# Reading the interface of a minibinder for a PemK/MazF family toxin

Target, a type II toxin-antitoxin system PemK/MazF family toxin from Lactobacillaceae: MSGINRPKQGDIIFIDAEPHSGHEYGGHNEINKNIRRPFLVLSGNYYNLGTGMIAGFPITHKEPKFSPSIKINTPKIKGYAVAQILGYDFFARNGTISETLDKKSS

Starting binder, 74 residues: SSLAEDRKAFERYEKRLKKKYKGNKKIMKAVKKLRKAFEEAFSEKAQKDLEAAIKAFKKLNDAADEIAELIKAQ

A model of the two together, with the target as the first chain:
Amino acid sequence: MSGINRPKQGDIIFIDAEPHSGHEYGGHNEINKNIRRPFLVLSGNYYNLGTGMIAGFPITHKEPKFSPSIKINTPKIKGYAVAQILGYDFFARNGTISETLDKKSS
Amino acid sequence: SSLAEDRKAFERYEKRLKKKYKGNKKIMKAVKKLRKAFEEAFSEKAQKDLEAAIKAFKKLNDAADEIAELIKAQ
Repeated sequence: MSGINRPKQGDIIFIDAEPHSGHEYGGHNEINKNIRRPFLVLSGNYYNLGTGMIAGFPITHKEPKFSPSIKINTPKIKGYAVAQILGYDFFARNGTISETLDKKSS
Repeated sequence: SSLAEDRKAFERYEKRLKKKYKGNKKIMKAVKKLRKAFEEAFSEKAQKDLEAAIKAFKKLNDAADEIAELIKAQ
């Protein structure tokens, strides 16, 4: 059973996000989908399966000044999971599971 | 907004469960738990309070798991 079927609570995933718009005006990035953003999943397998969505917190590089956040510091990713619940269609955004946080050992 | 999309997806799932499992009291009760937990998980409180968000999503996940187990036992 592969671990990439469905994300679960505590997984860090990457999904396709809105294209970076700085110097790329011509819609090139929509086809490319080359901006990947990390996300801490809060919703579990059966919720995700039933709704077709995942929900959780976006992970940013900068600590938010006024929003609650969880510091993420793993060998693969450093940043802050921001308490702003967002939902996504994991498969439509080409989601991949990067790792699972072990909340029980902290 | 993203909340509207999440609510729409949830309500489609809820509607399917109610339609398919009409008459199963245990499943219908668990669907009510799922709805209540959804409202908590996507509430303004959960947007402002990390512990509230994690707790609400645990309730949401537990309710969804319960529904899945009840369906298997049917």

The target site includes helical residues Y46, Y47, G50 and T51, strand residues A55, F57, I70 and G87, and loop residues L42 to G44, M53, A83 and I85. All structures and outcomes here are computed, with no laboratory measurement. Each mutant is compared with the working design, the best so far, and changed positions always belong to the binder.

## 1. Positions 9, 61 and 72

Q: The changes are A to N at position 9, N to G at 61 and K to M at 72. A9 rests on target M53, N61 hydrogen-bonds to the backbone of target L42 and G44, and K72 grazes target Y46. Is this mutant predicted to bind worse?

A: Yes, worse. N9 still meets target M53, but G61 and M72 make no lasting contact. Losing the N61 hydrogen bonds is a plausible cause, though it is not tested alone.

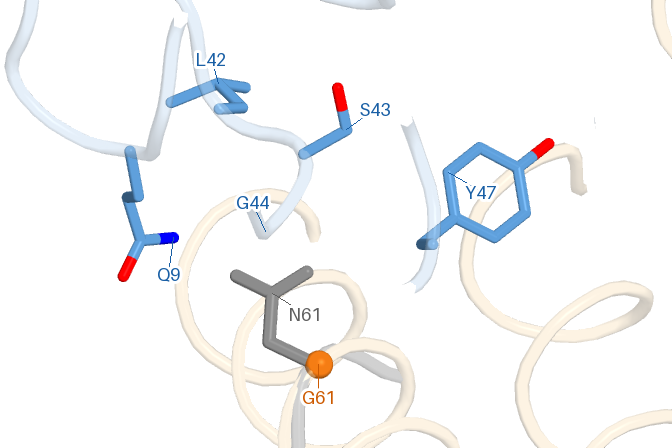
N to G at position 61 near target L42, S43 and G44, with the old side chain gray, the new one orange and target residues blue. Here and below, any dashes link polar atoms that lie close in one sampled model; the text counts only contacts that most of the models share.

## 2. Positions 2, 5 and 64

Q: Take S to W at position 2, E to V at 5 and A to I at 64. S2 has no stable contact, E5 lies against target M53, and A64 against target Y46 and Y47. Is the binder predicted to become stickier?

A: No, likely far less sticky. The mutant cannot be placed reliably on the target. Isoleucine may crowd the tyrosines, but the other changes could contribute.

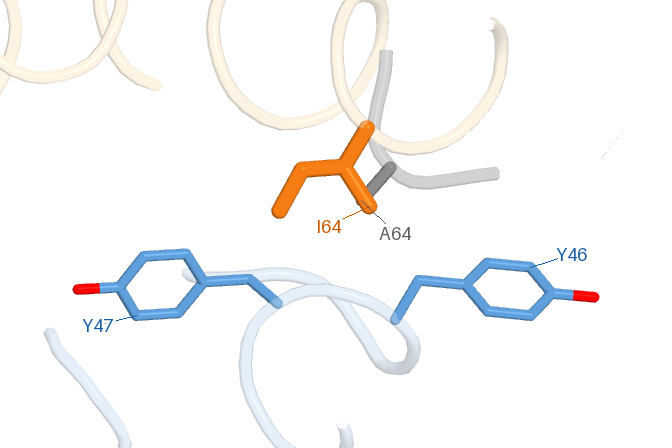
A to I at position 64, beside target Y46 and Y47.

## 3. Positions 13, 46 and 64

Q: This mutant has Y to A at position 13, A to G at 46 and A to Q at 64. Y13 covers target G50 and T51, A46 brushes target I85, and A64 meets the target tyrosines. Does predicted affinity improve?

A: No, it drops sharply, and the binding arrangement is uncertain. A larger residue at 64 again accompanies a loss, although removing the Y13 ring could matter as much.

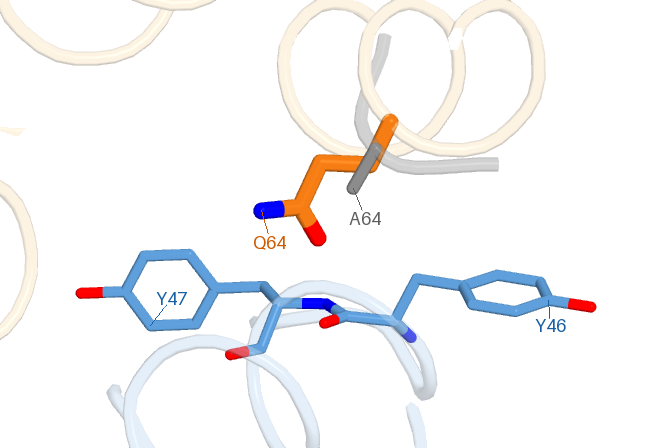
A to Q at position 64, beside target Y46 and Y47.

## 4. Position 38

Q: The only change is F to I at position 38, in helix 2, where F38 just reaches target Y47. How does predicted affinity compare with the working design?

A: It falls far short. I38 packs against target Y47, so the contacts do not explain the loss. The ring may support the binder's own fold.

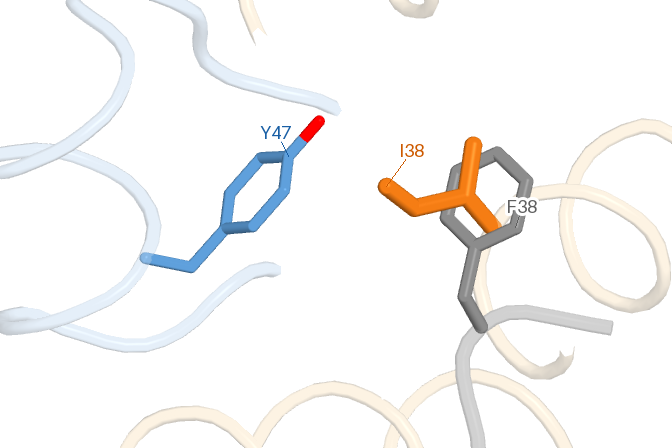
F to I at position 38, with target Y47.

## 5. Position 58

Q: Consider K to Y at position 58, in helix 3, where K58 skims target Q9. Is the mutant expected to bind worse?

A: No, about equally. Y58 also only skims target Q9, while binder L50 loses target P68. This edge position seems to offer a ring little to grip.

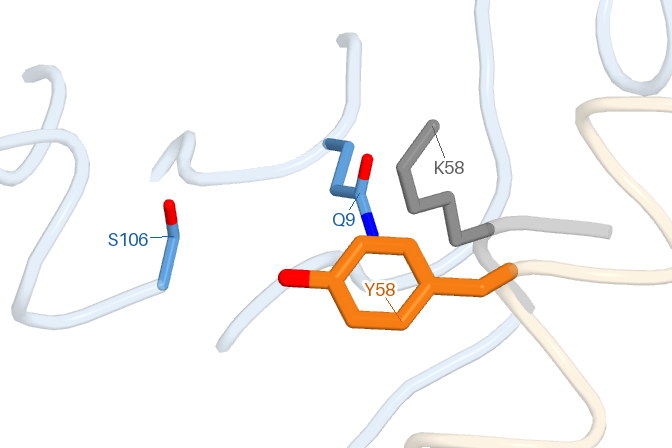
K to Y at position 58, with target Q9 and S106.

## 6. Positions 2, 6 and 16

Q: The changes are S to Y at position 2, D to I at 6 and R to N at 16. S2 has no lasting contact, D6 grazes target M53, I54 and G87, and R16 hydrogen-bonds to the target G50 backbone. Do they make the modelled binder stickier?

A: No, likely less sticky. Y2 gains target L86 and I6 settles on target G87, while N16 loses the hydrogen bond. The added packing does not bring a net gain, and no single cause stands out.

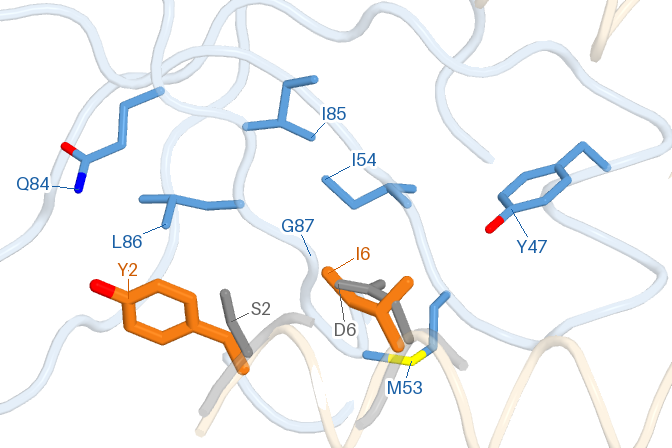
D to I at position 6 and S to Y at 2, with target M53, L86 and G87.

## 7. Position 16

Q: What about R to Q at position 16, where R16 bonds to the target G50 backbone? Does computed affinity improve?

A: No, it holds steady. Q16 has no stable target contact, so the bond appears dispensable. Its loss alone probably does not explain mutant 6.

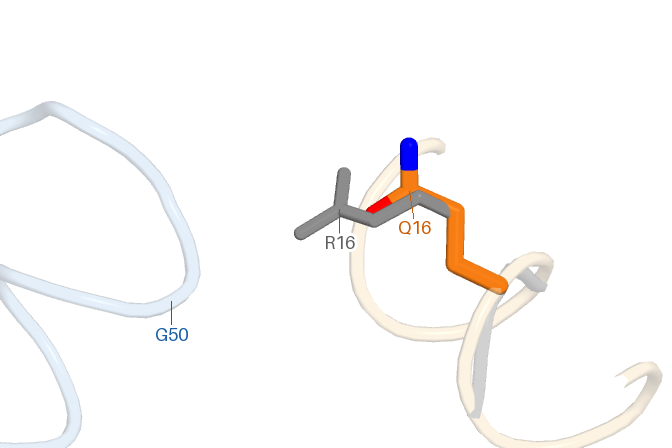
R to Q at position 16, with target G50.

## 8. Position 9

Q: Take A to E at position 9, in helix 1, where A9 rests on target M53. How does predicted affinity compare?

A: It closely matches the working design. E9 meets both T51 and M53 of the target. There seems to be room for a longer polar side chain, which makes position 9 a weaker suspect in mutant 1.

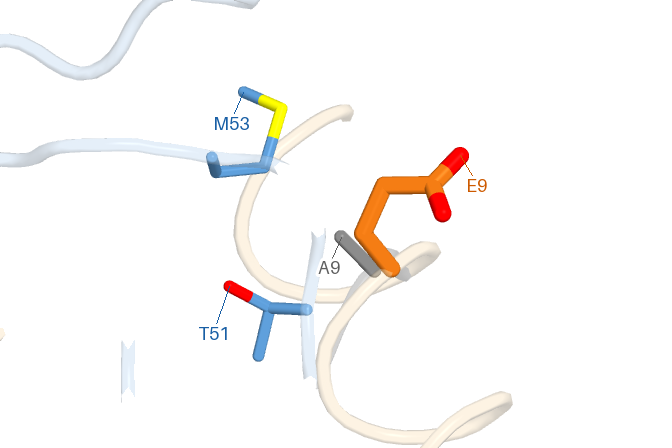
A to E at position 9, with target T51 and M53.

## 9. Position 48

Q: The change is K to E at position 48, a loop residue that brushes target P68. Is binding predicted to be worse?

A: No, about the same. E48 lightly touches target P68 and A83. Neither is charged, which may be why reversing the charge matters little.

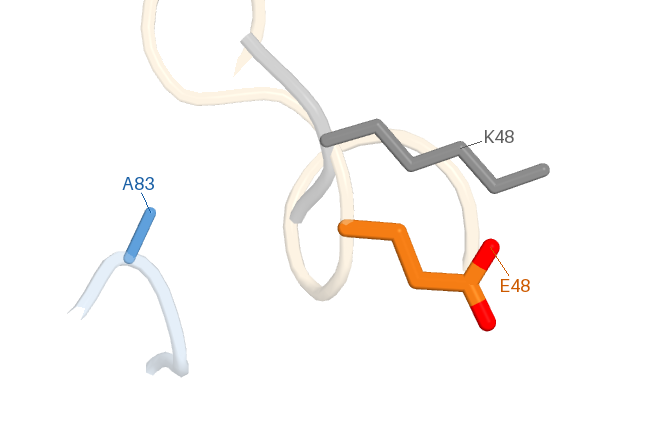
K to E at position 48, with target A83.

## 10. Positions 13, 16 and 72

Q: This mutant combines Y to A at position 13, R to H at 16 and K to R at 72. Y13 covers target G50 and T51, R16 bonds to target G50, and K72 grazes target Y46. Is it predicted to be stickier?

A: No, likely much less sticky, with no dependable placement. It shares alanine at 13 with mutant 3, suggesting that this position needs some bulk, though neither isolates the change.

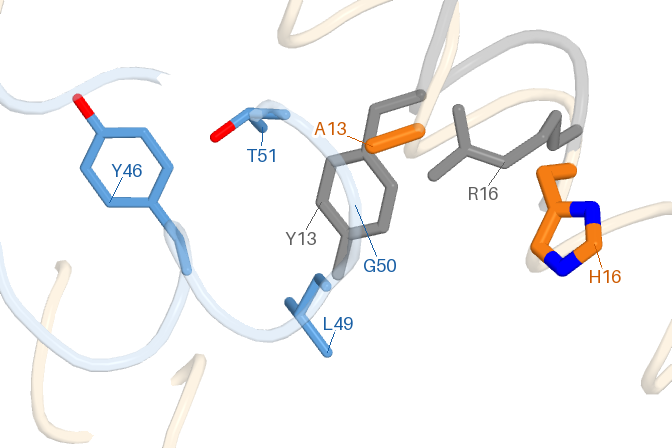
Y to A at position 13 and R to H at 16, with target G50 and T51.

## 11. Positions 13, 41 and 42

Q: The changes are Y to F at position 13, A to P at 41 and F to I at 42. Y13 lies on target G50 and T51, A41 brushes target I85, and F42 presses on target A55 and I85. Does modelled affinity improve?

A: No, it drops steeply, and the complex is unresolved. Proline could disrupt helix 2, and isoleucine removes an interface ring. Either seems a likelier cause than losing the Y13 hydroxyl.

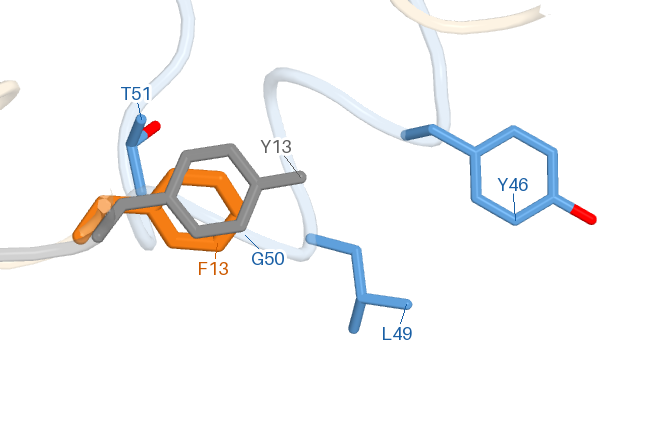
Y to F at position 13, with the mutant laid onto the earlier design's pose near target G50 and T51.

## 12. Positions 13, 50 and 53

Q: Consider Y to L at position 13, L to P at 50 and A to S at 53. Y13 covers target G50 and T51, L50 meets target F57, P68, S69, I70 and A83, and A53 touches target F57. How does predicted affinity compare?

A: It is a close match, so the working design stays. The contacts persist, except that P50 misses target S69. Leucine apparently supplies enough nonpolar bulk at 13, and proline may be tolerated because 50 lies near the start of helix 3.

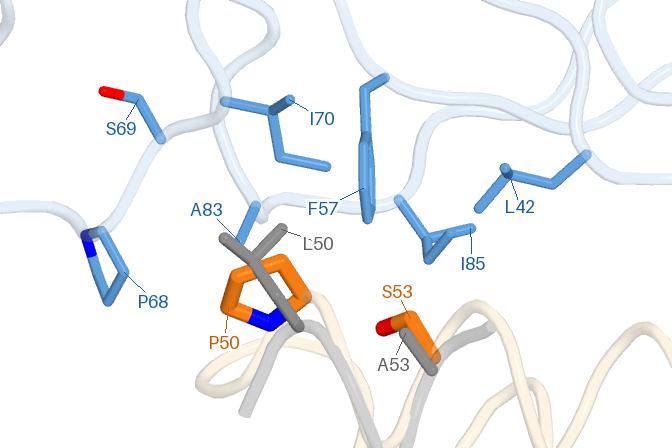
L to P at position 50 and A to S at 53, with target F57, P68, I70 and A83.

## 13. Position 42

Q: The change is F to W at position 42, where F42 presses on target A55 and I85. Is the mutant predicted to bind worse?

A: No, better, and it becomes the working design. W42 keeps the same partners, and its broader ring probably covers this nonpolar patch more fully. Elsewhere, binder I54 gains target S106, binder L50 loses target A83, and binder Q47 loses its hydrogen bond to target I85.

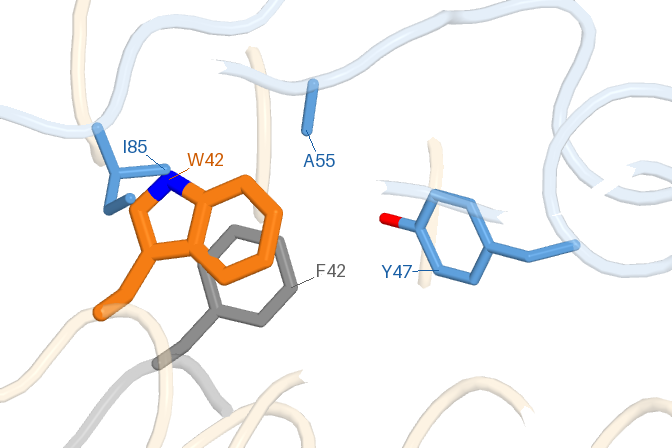
F to W at position 42, with target Y47, A55 and I85.

## 14. Position 6

Q: With W42 in place, take D to S at position 6, where D6 skims target M53, L86 and G87. Is the modelled binder stickier?

A: No, likely unchanged. S6 remains marginal, and binder S2 takes over from S1 in bonding to the target G87 backbone. The binder's N-terminus seems adaptable.

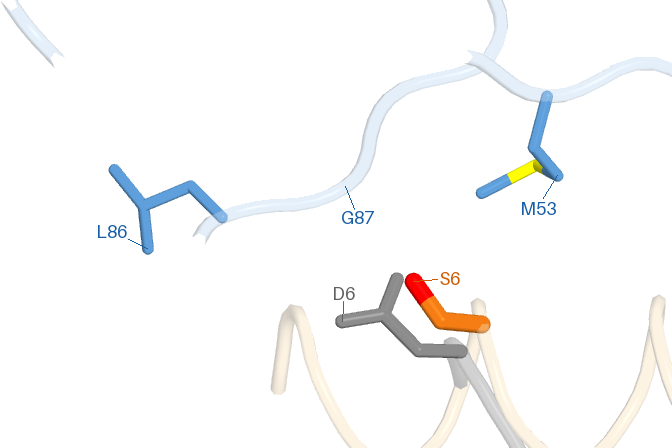
D to S at position 6, with target M53, L86 and G87.

## 15. Positions 6, 13 and 57

Q: The changes are D to S at position 6, Y to Q at 13 and F to V at 57. D6 sits lightly near target G87, Y13 covers target G50 and T51, and binder F57 meets target L42, S43, A55 and I85. Does predicted affinity improve?

A: No, it drops. Q13 keeps its partners, V57 retains only target L42 and I85, and W42 loses target A55. Since S6 alone is neutral, suspicion falls on the polar residue at 13 or the smaller one at 57.

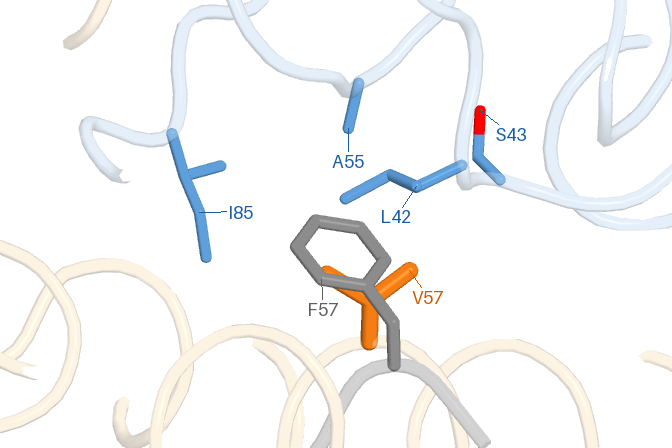
F to V at position 57, with target L42, S43, A55 and I85.

## 16. Positions 48, 57 and 68

Q: This mutant has K to G at position 48, F to V at 57 and A to E at 68. K48 brushes target P68, binder F57 meets target L42, S43, A55 and I85, and A68 rests on target Y46. How does predicted affinity compare?

A: It outperforms the working design, and all three changes carry forward. G48 forms a backbone-to-backbone hydrogen bond with target A83, and binder Q47 regains its bond to target I85. V57 keeps its partners except target A55, and E68 stays on target Y46. Glycine may let the loop settle closer, but no change is isolated. Valine can evidently be accommodated, which points toward Q13 in mutant 15.

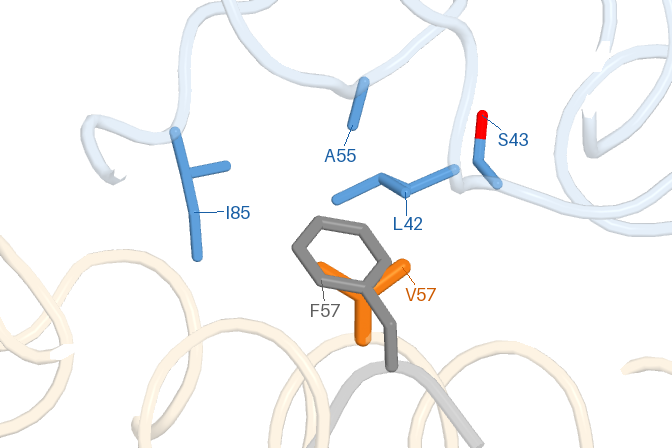
F to V at position 57, shown with target L42, S43, A55 and I85.

## 17. Positions 6, 34 and 71

Q: The changes are D to S at position 6, L to Y at 34 and I to E at 71. D6 now lies against target G87, while L34 and I71 have no lasting target contact. Is binding predicted to be worse?

A: Yes, far worse. S6 touches only lightly, Y34 reaches target Y47, E71 hydrogen-bonds to target Y46, and binder E5 forms a salt bridge with target R93. These gains do not explain the loss. Replacing L34 and I71 may disturb the binder's core.

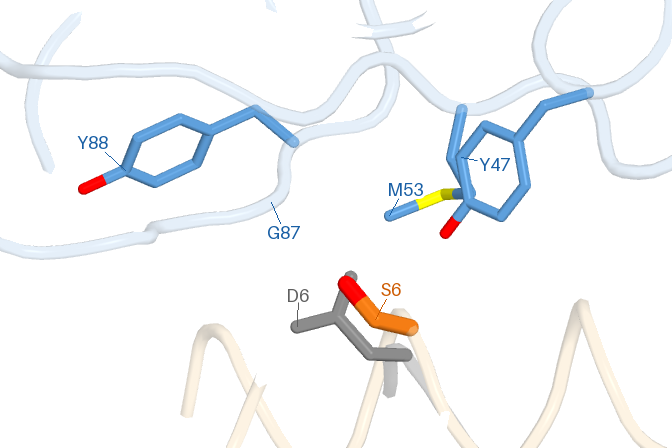
D to S at position 6, with target Y47, M53, G87 and Y88.

## What the predictions favor

The best design is mutant 16, carrying W42, G48, V57 and E68, and it is predicted to bind better than the starting binder.

Final sequence: SSLAEDRKAFERYEKRLKKKYKGNKKIMKAVKKLRKAFEEAWSEKAQGDLEAAIKAVKKLNDAADEIEELIKAQ

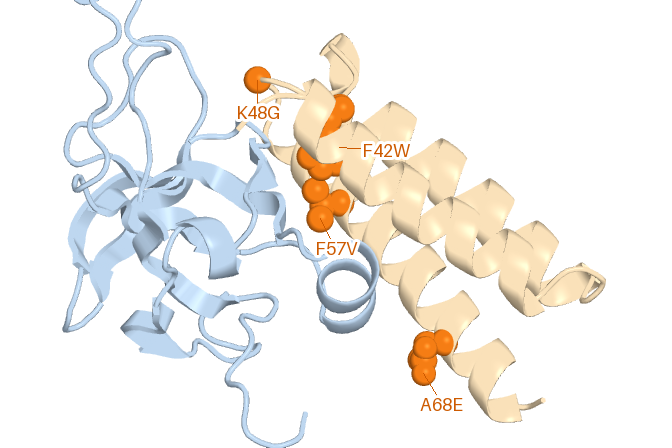
The final complex, with the target pale blue, the binder pale orange and side chains that differ from the start as orange spheres.

The predictions favor a large aromatic residue at binder position 42 over target A55 and I85, the only gain traced to a single change. Nonpolar residues at 50, 53, 54 and 57 cover target F57, I70, L42 and I85. Position 13 seems to need nonpolar bulk over target G50 and T51, with tyrosine or leucine serving.

The best design also pairs Q47 and G48 with the backbone of target I85 and A83, keeps N61 bonded to target L42 and G44, and fits a small A64 against target Y46 and Y47. Binder positions 9, 16 and 58 tolerate the single changes tried.

The predictions argue against replacing F38 with isoleucine. Less certainly, because the changes come in groups, they discourage enlarging A64, stripping N61 or Y13, putting proline in helix 2, and making L34 or I71 more polar, even when that adds target contacts.